# Side-chain replacements in an antibody Fv against a Streptomyces cytoskeletal protein

The target was a polymer-forming cytoskeletal protein from Streptomyces, possibly a single domain of it.

Target sequence: MVETNGVHHLLVTVGEHHKLSGMAPKGIRVVSGGHLDLRGVAGRVTVEEGATARIHGMVTGGLYNMGGDVEVYGMVHDGVHDLGETTSRIAPGAVIS

Starting Fv: VH: QVQLQESGPGLVKPSQTLSLTCSFSGFSLSDIYFKAGWIRQPSGKGLEWLAYILGNGRANYNPSLKSRLTISKDTSKNQVSLKITSVTAADTAVYFCARIDTAFFDYWGQGTLVTVSS VL: DIQMTQSTSSLSASVGDRVTITCRASQRINGLLAWYQQKPGKAVKLLIYYASYLESGVPSRFSGSGSGTDYTLTISSLQQEDFATYFCQQSYLSTWTFGQGTKLEIK

Co-folded model of the target and the binder:
């Protein structure tokens, strides 16, 4: 388990279990085998096949599901884009804009 | 080097449509990382966000003005345009275009004044 | 919508002063706040993003802080070129809003 609560000045690649409570303004790429627990703020989030993402915080640059296991509980700006074989699950309290 | 330049009519009569164009260089909207948008400032007043557009054509509008706004892009010309219908004196302002890096306006044009007057 | 309030519309200061400008959001915005500098005849400049992070090329005398609803921009030692109007802006909700501005004037 990787846990971070600072600011990432570059694109963050998640290839393991990662709880992110800080900020990733340049975005997050969740690759196969990665499991993102987003509690903080990210720019664009991309979720690849074989990856998992749980969005409790905020995505400001759109959420791009390329075939992963995605659940959204928080806020996503610029849309949720299901571009692979899976559909992202949106919780009743989530805000998508 | 990132640069943005607004072009507008200067003077528009009430009830007409205001059309603005932003020409930019140093980045492309075909790069899905960037967005472009419009902000206005009436004389002696604060800034009001109007709209932005993504490279894929998705747009986000200020809801208080949404019924009168249309934002569009021409990616091959590096241009973003804004139309405001049914203008009144309240639409008199300096209009800025700006690049957006995720959620913030990181480069702005110099602005162009549009006056709505008979 | 989130209203952004800059309670001080105008502030007078001298070169060398430490200056603090405040911005309050009508609800929590989770650090999704930027500060901008506007001078007449010049393009608006982004100074601070995500509440506390300096944009490239911005002098280190500028800093941002805050969380929740209350945010500040600080200039640690005011320079002649810092006399300008400063705006905060939130991007937490899909409707982006600015504060009314704080004009920093020479004393």
């Amino acid at each position: 388990m990787v846990e971070t609560n600072g600011v990432h000045h570059l694109l963050v690649t998640v290839g393991e279990h990662h709880k992110l409570s800080g900020m990733a303004p340049k975005g997050i790429r969740v690759v196969s085998g990665g499991h993102l627990d987003l509690r903080g703020v990210a720019g664009r989030v991309t979720v690849e096949e074989g990856a998992t993402a749980r969005i409790h915080g905020m995505v400001t640059g759109g959420l791009y599901n390329m075939g992963g296991d995605v659940e959204v509980y928080g806020m996503v700006h610029d849309g949720v884009h299901d571009l692979g074989e899976t559909t992202s699950r949106i919780a009743p309290g989530a805000v998508i804009s | 080097q990132v640069q943005l330049q607004e072009s507008g009519p200067g003077l528009v009569k009430p009830s007409q449509t205001l059309s603005l164009t932003c020409s930019f260089s140093g980045f492309s909207l075909s790069d899905i990382y960037f967005k472009a948008g419009w902000i206005r400032q009436p004389s002696g007043k604060g800034l009001e966000w109007l709209a932005y557009i993504l490279g894929n054509g998705r747009a986000n509008y200020n809801p208080s003005l949404k019924s009168r706004l249309t934002i569009s892009k021409d990616t091959s010309k590096n241009q973003v345009s804004l139309k405001i219908t049914s203008v009144t004196a309240a639409d008199t302002a300096v209009y800025f275009c700006a690049r957006i890096d995720t959620a913030f306006f990181d480069y702005w044009g110099q602005g162009t004044l549009v006056t709505v007057s008979s | 919508d989130i209203q952004m309030t800059q309670s001080t519309s105008s502030l007078s200061a001298s070169v060398g002063d430490r200056v603090t400008i405040t911005c309050r959001a009508s609800q929590r915005i989770n650090g999704l706040l930027a500060w901008y500098q506007q001078k007449p005849g010049k393009a608006v400049k982004l100074l601070i993003y995500y509440a506390s992070y300096l944009e490239s090329g911005v002098p280190s005398r500028f800093s941002g802080s805050g969380s929740g609803t209350d945010y500040t921009l600080t200039i640690s030692s005011l320079q002649q070129e810092d006399f300008a109007t400063y705006f905060c802006q939130q991007s937490y909700l899909s409707t982006w809003t600015f504060g009314q501005g704080t004009k920093l004037e020479i004393k």

The site consisted mostly of loops, with nonpolar residues such as V7, M23, P25 and M58, polar T60 and acidic D78. Strands contributed Y64, M75, H77 and S97, among others. All structures and effects described here were predicted, and none was measured.

Binder residues carry H: for the heavy chain or L: for the light chain, and unprefixed residues belong to the target. Numbering is sequential along each chain and follows no antibody scheme. Each variant was compared with the baseline, the best design up to that point, beginning with the starting Fv.

## L:N30->F

For the binder carrying L:N30->F, predicted association with the target was disfavored relative to the baseline. In CDR-L1, the asparagine had only grazed M23 and V41. The phenylalanine variant could not be placed reliably on the target, so no contact explained the decline. The asparagine was kept.

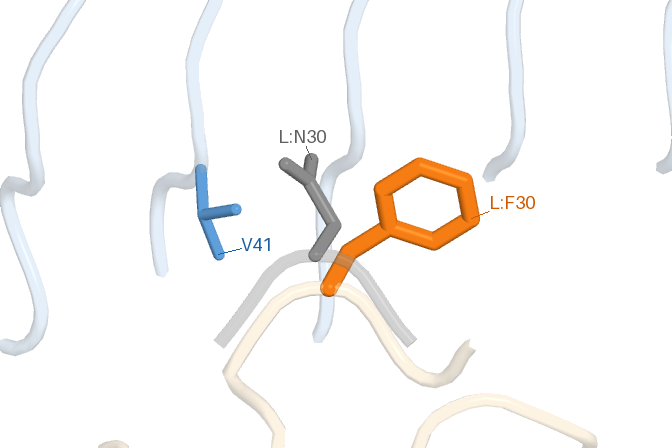
L:N30->F beside V41, with the old side chain in gray, the new one in orange and the target in blue. The close-ups each come from a single predicted structure, whose polar contacts are dashed; some don't hold up in repeat predictions, and the text doesn't count them.

## L:Y53->L

For L:Y53->L, the computed binding verdict was favorable. The CDR-L2 tyrosine had rested against V7 and H9, whereas leucine lay against V7 and P25. A smaller aliphatic side chain plausibly fitted the nonpolar valine and proline surfaces better. This variant became the baseline.

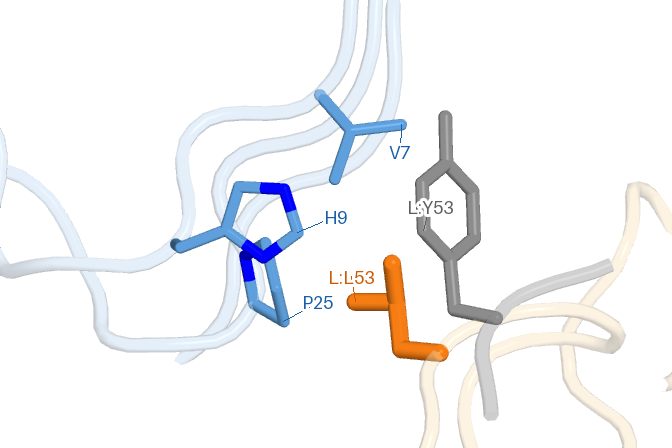
L:Y53->L with target residues V7, H9 and P25.

## H:R58->L

With H:R58->L applied, binding was expected to weaken. The CDR-H2 arginine had lain against D78 and donated a hydrogen bond to the S97 backbone. Leucine preserved only the D78 contact. Losing the bond, or the positive charge near an aspartate, may have been costly in this background. The baseline was unchanged.

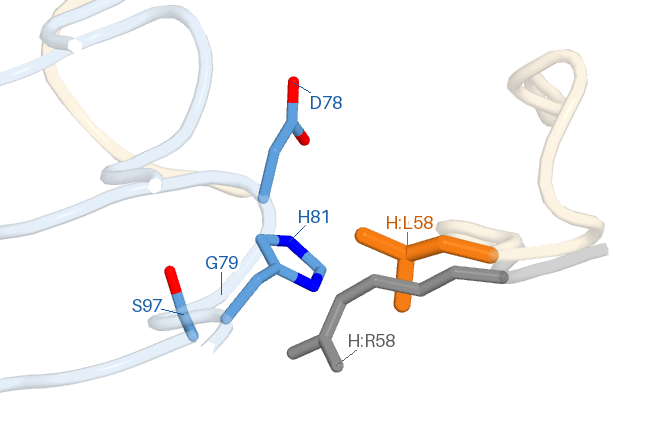
H:R58->L with target residues D78, G79, H81 and S97.

## L:L53->D

Introducing L:L53->D greatly decreased predicted affinity. Leucine had covered V7 and P25, and the aspartate variant had no dependable binding geometry. Burying a carboxylate against nonpolar side chains strips away its water without supplying a partner, a likely source of the penalty. Leucine was retained.

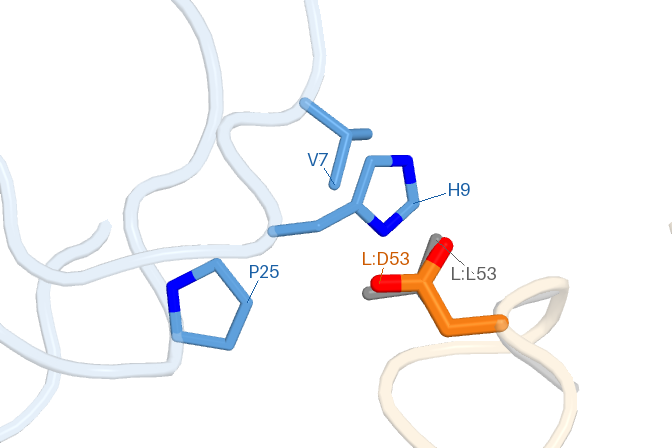
L:L53->D near V7, H9 and P25 of the target.

## H:K35->E and L:N30->G

Together, H:K35->E and L:N30->G seemed to diminish modelled affinity sharply. The CDR-H1 lysine had packed against D78 and formed a salt bridge with it, while L:N30 had brushed M23 and V41. No trustworthy complex emerged for the variant. Repulsion between glutamate and D78 was a plausible cause, although glycine could also have loosened CDR-L1. Neither replacement was kept.

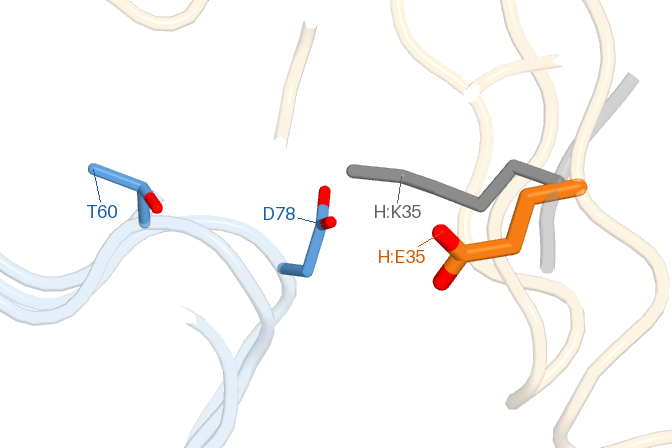
H:K35->E near T60 and D78, with the variant superimposed on the earlier design's pose.

## L:S91->G and L:Y92->N

With L:S91->G and L:Y92->N, predicted association was less favorable than for the baseline. In CDR-L3, the serine had lightly touched M58 and H77, and the tyrosine had packed against M58 and M75 with a backbone hydrogen bond to H77. Neither new residue engaged the target consistently.

Elsewhere, H:Y33 gained contacts with T46 and Y64, and L:L53 with H9, while H:I32, H:K35 and L:L32 lost packing against Y64, D78 and V41, respectively. Methionines pair well with aromatic rings, so removing the tyrosine may have mattered, but its effect was not isolated. The pair was set aside.

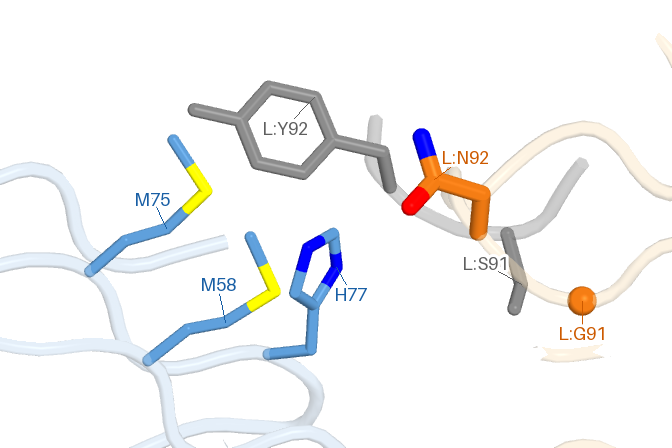
L:S91->G and L:Y92->N with M58, M75 and H77.

## H:T102->W and L:L53->T

The predicted verdict on H:T102->W with L:L53->T was strongly unfavorable. H:T102 in CDR-H3 had sat against G43, and L:L53 against V7 and P25, but the variant's placement was uncertain. Tryptophan may have been too large so near the target backbone, and threonine offered less nonpolar surface than leucine. Either could have contributed, and the baseline stood.

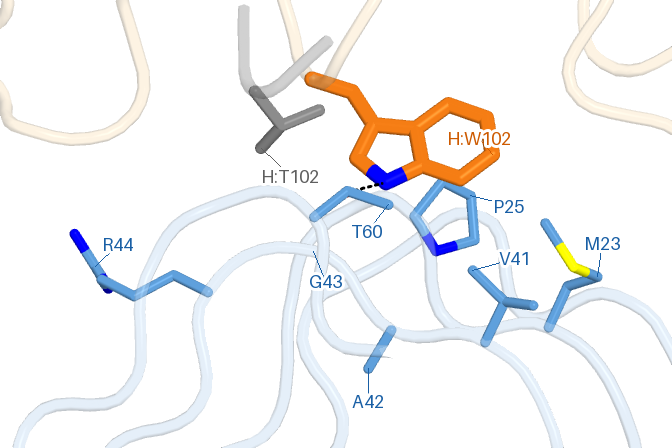
H:T102->W amid target residues including V41, G43, R44 and T60.

## L:S94->N

When L:S94->N was applied, binding was predicted to strengthen. The CDR-L3 serine had scarcely reached H77 and S97, whereas asparagine packed against H77. The longer polar side chain probably closed a gap. H:Y33 also took over the Y64 contact from H:I32, H:T102 met T60, and H:K35 lost its packing against D78 but kept the salt bridge. The variant became the baseline.

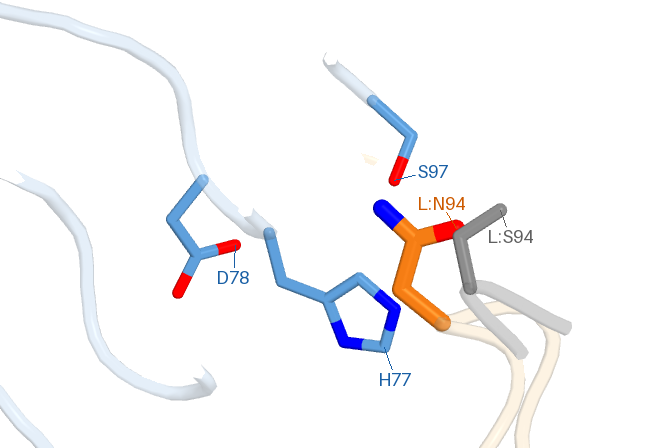
L:S94->N with target residues H77, D78 and S97.

## L:L32->I and L:W96->Y

Introducing L:L32->I and L:W96->Y increased computed affinity. In CDR-L1, isoleucine kept leucine's contacts with M58 and T60 but not V41. Neither aromatic residue at L:96 in CDR-L3 made lasting contact with the target. H:T102 gained packing against G61, and H:D101 lost its salt bridge to K26. These changes did not readily explain the improvement. Both replacements were carried forward.

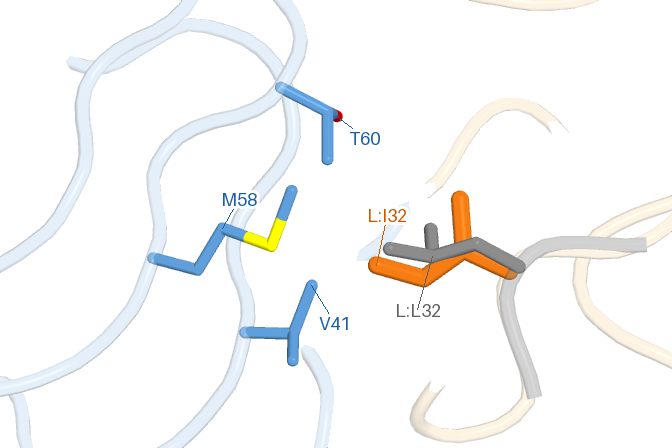
L:L32->I beside V41, M58 and T60.

## H:L54->K

H:L54->K appeared to diminish predicted affinity severely. The CDR-H2 leucine had rested on D78, and the lysine variant yielded no reliable bound arrangement. Although lysine can pair with aspartate, H:K35 and H:R58 were already nearby, so another positive charge may have been poorly accommodated. Leucine stayed.

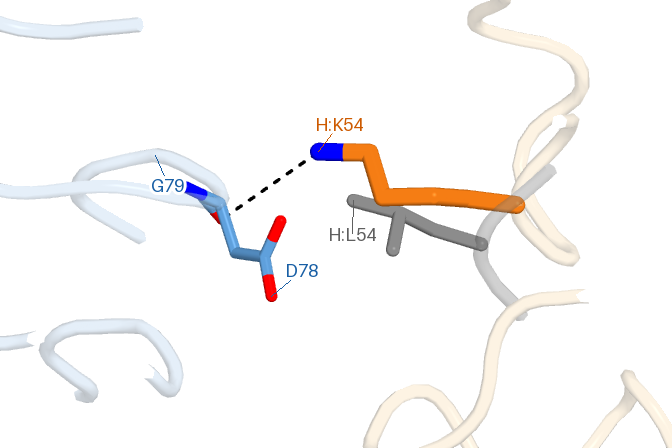
H:L54->K beside D78 and G79.

## H:K35->R

For the binder carrying H:K35->R, modelled association was on par with the baseline. Arginine preserved the salt bridge to D78, packed against G61 and D78, and hydrogen-bonded to Y64 and the G61 backbone. The added contacts brought no evident benefit, perhaps because the charge pair already supplied most of this position's value. Lysine was retained.

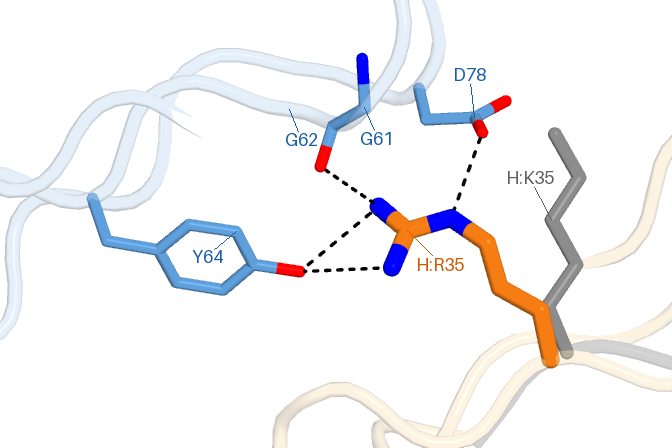
H:K35->R with target residues G61, G62, Y64 and D78.

## L:N30->Y and L:I32->L

For L:N30->Y combined with L:I32->L, the predicted verdict was favorable. Asparagine had only skimmed M23, whereas tyrosine lay against M58. The restored leucine contacted M58 and T60, as isoleucine had. In CDR-L3, L:Y92 gained packing against M75, the backbone hydrogen bond to H77 passed from L:Y92 to L:L93, and L:N94 bonded to D78.

An aromatic ring against methionine may have helped, but the replacements were not tested separately. Phenylalanine at L:30 had also fared poorly in the starting background, so a ring alone was not a sufficient explanation. The pair entered the baseline.

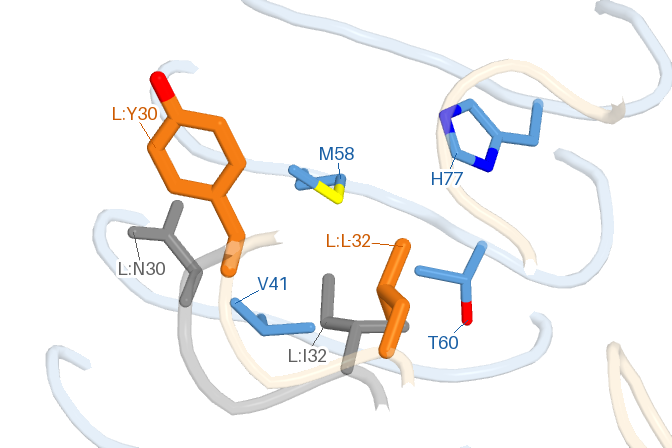
L:N30->Y and L:I32->L with V41, M58, T60 and H77.

## H:F34->L and L:L53->V

With H:F34->L and L:L53->V applied, binding was expected to remain about the same. Neither residue at H:34 in CDR-H1 engaged the target steadily. Valine exchanged leucine's packing against V7 and P25 for glancing contacts with V7, H9, M23 and P25, while L:N94 gained packing against S97. A smaller nonpolar residue thus seemed tolerable at L:53 in this pairing. Neither replacement was adopted.

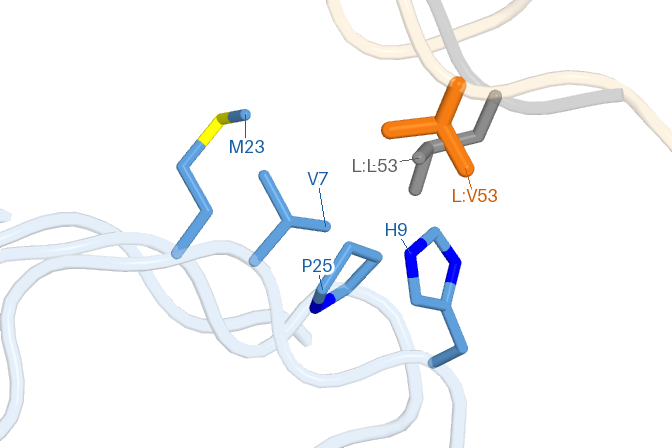
L:L53->V among V7, H9, M23 and P25.

## H:K35->H

Introducing H:K35->H decreased predicted affinity by a wide margin. Lysine had formed the salt bridge to D78, and the histidine variant could not be positioned with confidence. Histidine is shorter and mostly uncharged at neutral pH. Together with the tolerance for arginine, this suggested a need for a positive charge that reaches D78. The baseline kept lysine.

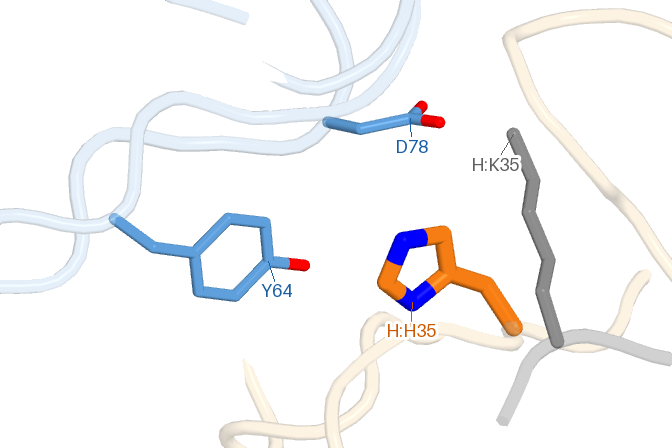
H:K35->H beside Y64 and D78.

## H:R58->V and L:Y49->W

H:R58->V with L:Y49->W seemed to leave computed affinity intact. Valine gave up arginine's hydrogen bond to the S97 backbone and made no persistent contact. At framework position L:49, tyrosine had grazed P25 and K26, and tryptophan grazed only K26. H:K35 regained packing against D78, and L:L53 shifted from V7 to H9.

The arginine was therefore dispensable here, in contrast to the earlier result with leucine. The changed background or the accompanying tryptophan might have compensated. The pair was not carried forward.

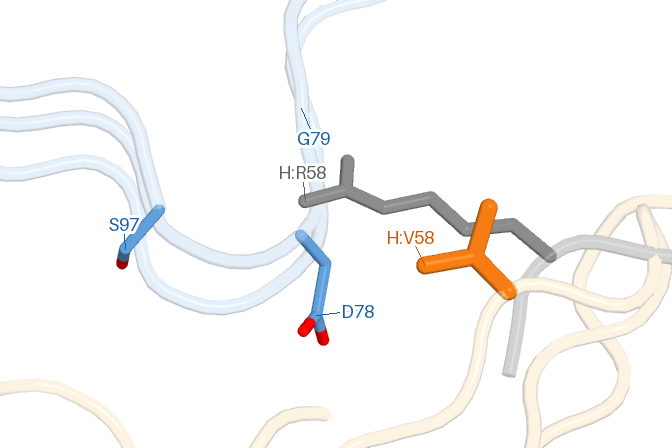
H:R58->V with target residues D78, G79 and S97.

## L:Y50->F

For the binder carrying L:Y50->F, predicted association roughly matched the baseline. The CDR-L2 ring still lay against M23 and P25, but the hydrogen bond to T60 disappeared with the hydroxyl. L:L53 also lost V7, and L:L93 its backbone bond to H77. Ring packing appeared to matter more than the hydroxyl. Tyrosine remained in place.

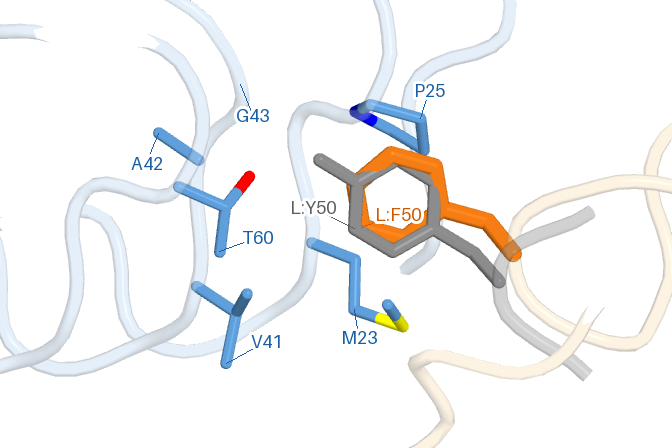
L:Y50->F among target residues including M23, P25 and T60.

## H:Y33->I and L:L93->Y

The modelled verdict on H:Y33->I with L:L93->Y was unfavorable. In CDR-H1, isoleucine kept tyrosine's contact with R44 but not Y64. In CDR-L3, the new tyrosine still met M75 but lacked the backbone bond to H77.

Contacts from L:Y30 to M58, L:L32 to T60 and L:N94 to D78 were also lost, while H:I32, H:K35 and L:L32 gained packing against Y64, D78 and V41, respectively. Such scattered changes suggested a shifted interface, attributable to neither replacement alone. Both were dropped.

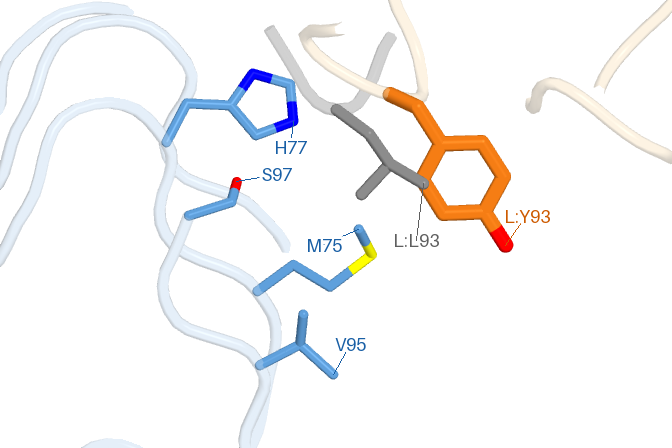
L:L93->Y with M75, H77, V95 and S97.

## H:Y52->F and L:L32->F

When H:Y52->F and L:L32->F were applied, binding was predicted to weaken greatly. The CDR-H2 tyrosine had packed against D78 and hydrogen-bonded to it, whereas phenylalanine hardly reached it. L:F32 kept M58 and T60 and added V41, and H:K35 gained packing against D78. However, L:Y30 lost M58, L:Y92 lost M75, and L:L93 lost its bond to H77. The missing hydroxyl and crowding by the larger ring at L:32 were both plausible causes. The baseline was retained.

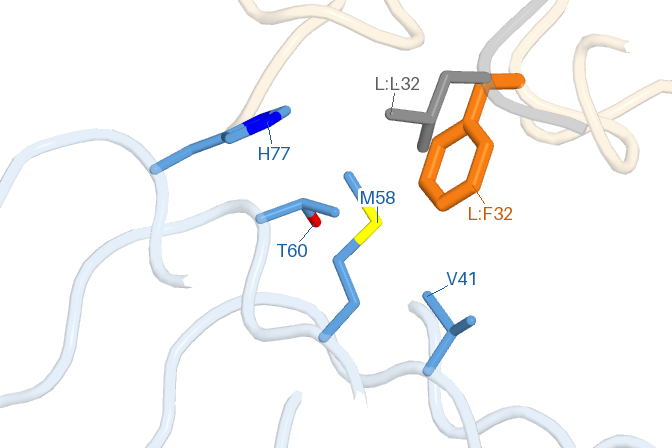
L:L32->F with V41, M58, T60 and H77.

## The design carrying L:N30->Y, L:Y53->L, L:S94->N and L:W96->Y

The highest-ranked design combined L:N30->Y, L:Y53->L, L:S94->N and L:W96->Y with an unchanged heavy chain. Its predicted binding was far better than that of the starting Fv, and its interface was modelled with confidence.

Final Fv: VH: QVQLQESGPGLVKPSQTLSLTCSFSGFSLSDIYFKAGWIRQPSGKGLEWLAYILGNGRANYNPSLKSRLTISKDTSKNQVSLKITSVTAADTAVYFCARIDTAFFDYWGQGTLVTVSS VL: DIQMTQSTSSLSASVGDRVTITCRASQRIYGLLAWYQQKPGKAVKLLIYYASLLESGVPSRFSGSGSGTDYTLTISSLQQEDFATYFCQQSYLNTYTFGQGTKLEIK

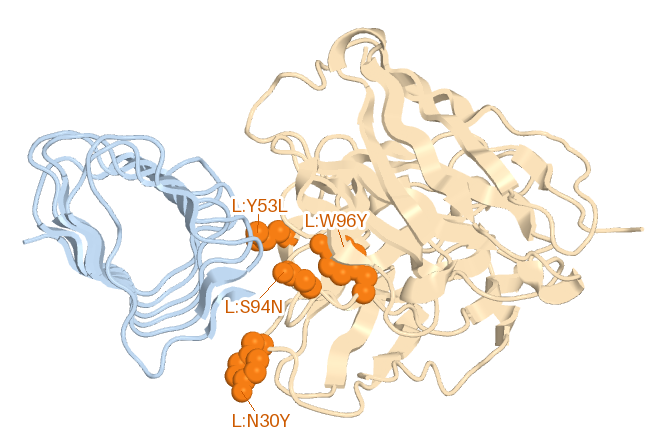
The whole final complex, with the target in pale blue, the binder in pale orange and side chains differing from the start as orange spheres.

## What the predictions favored for this target

Around D78, the predictions favored a long, positively charged side chain at H:35, either lysine or arginine, alongside leucine at H:54 and a hydrogen-bonding tyrosine at H:52, although the tyrosine's role was not isolated. Asparagine was preferred to serine at L:94, where it ultimately reached H77, D78 and S97. The value of H:R58 depended on context.

The nonpolar surfaces were best matched by an aliphatic residue at L:53 against V7 and P25, and an aromatic ring at L:50 against M23 and P25. L:Y30, L:L32, L:Y92 and L:L93 covered the M58 and M75 patch, H:Y33 spanned R44 and Y64, and the small H:T102 met T60. Support for these latter residues came from paired replacements.

The clearest choices to avoid were histidine at H:35, lysine at H:54 and aspartate at L:53, with smaller predicted penalties for phenylalanine at L:30 and leucine at H:58. Paired variants also cautioned against reversing the charge at H:35, trimming L:S91 and L:Y92, removing the H:Y52 hydroxyl, or placing bulky rings at H:102 and L:32.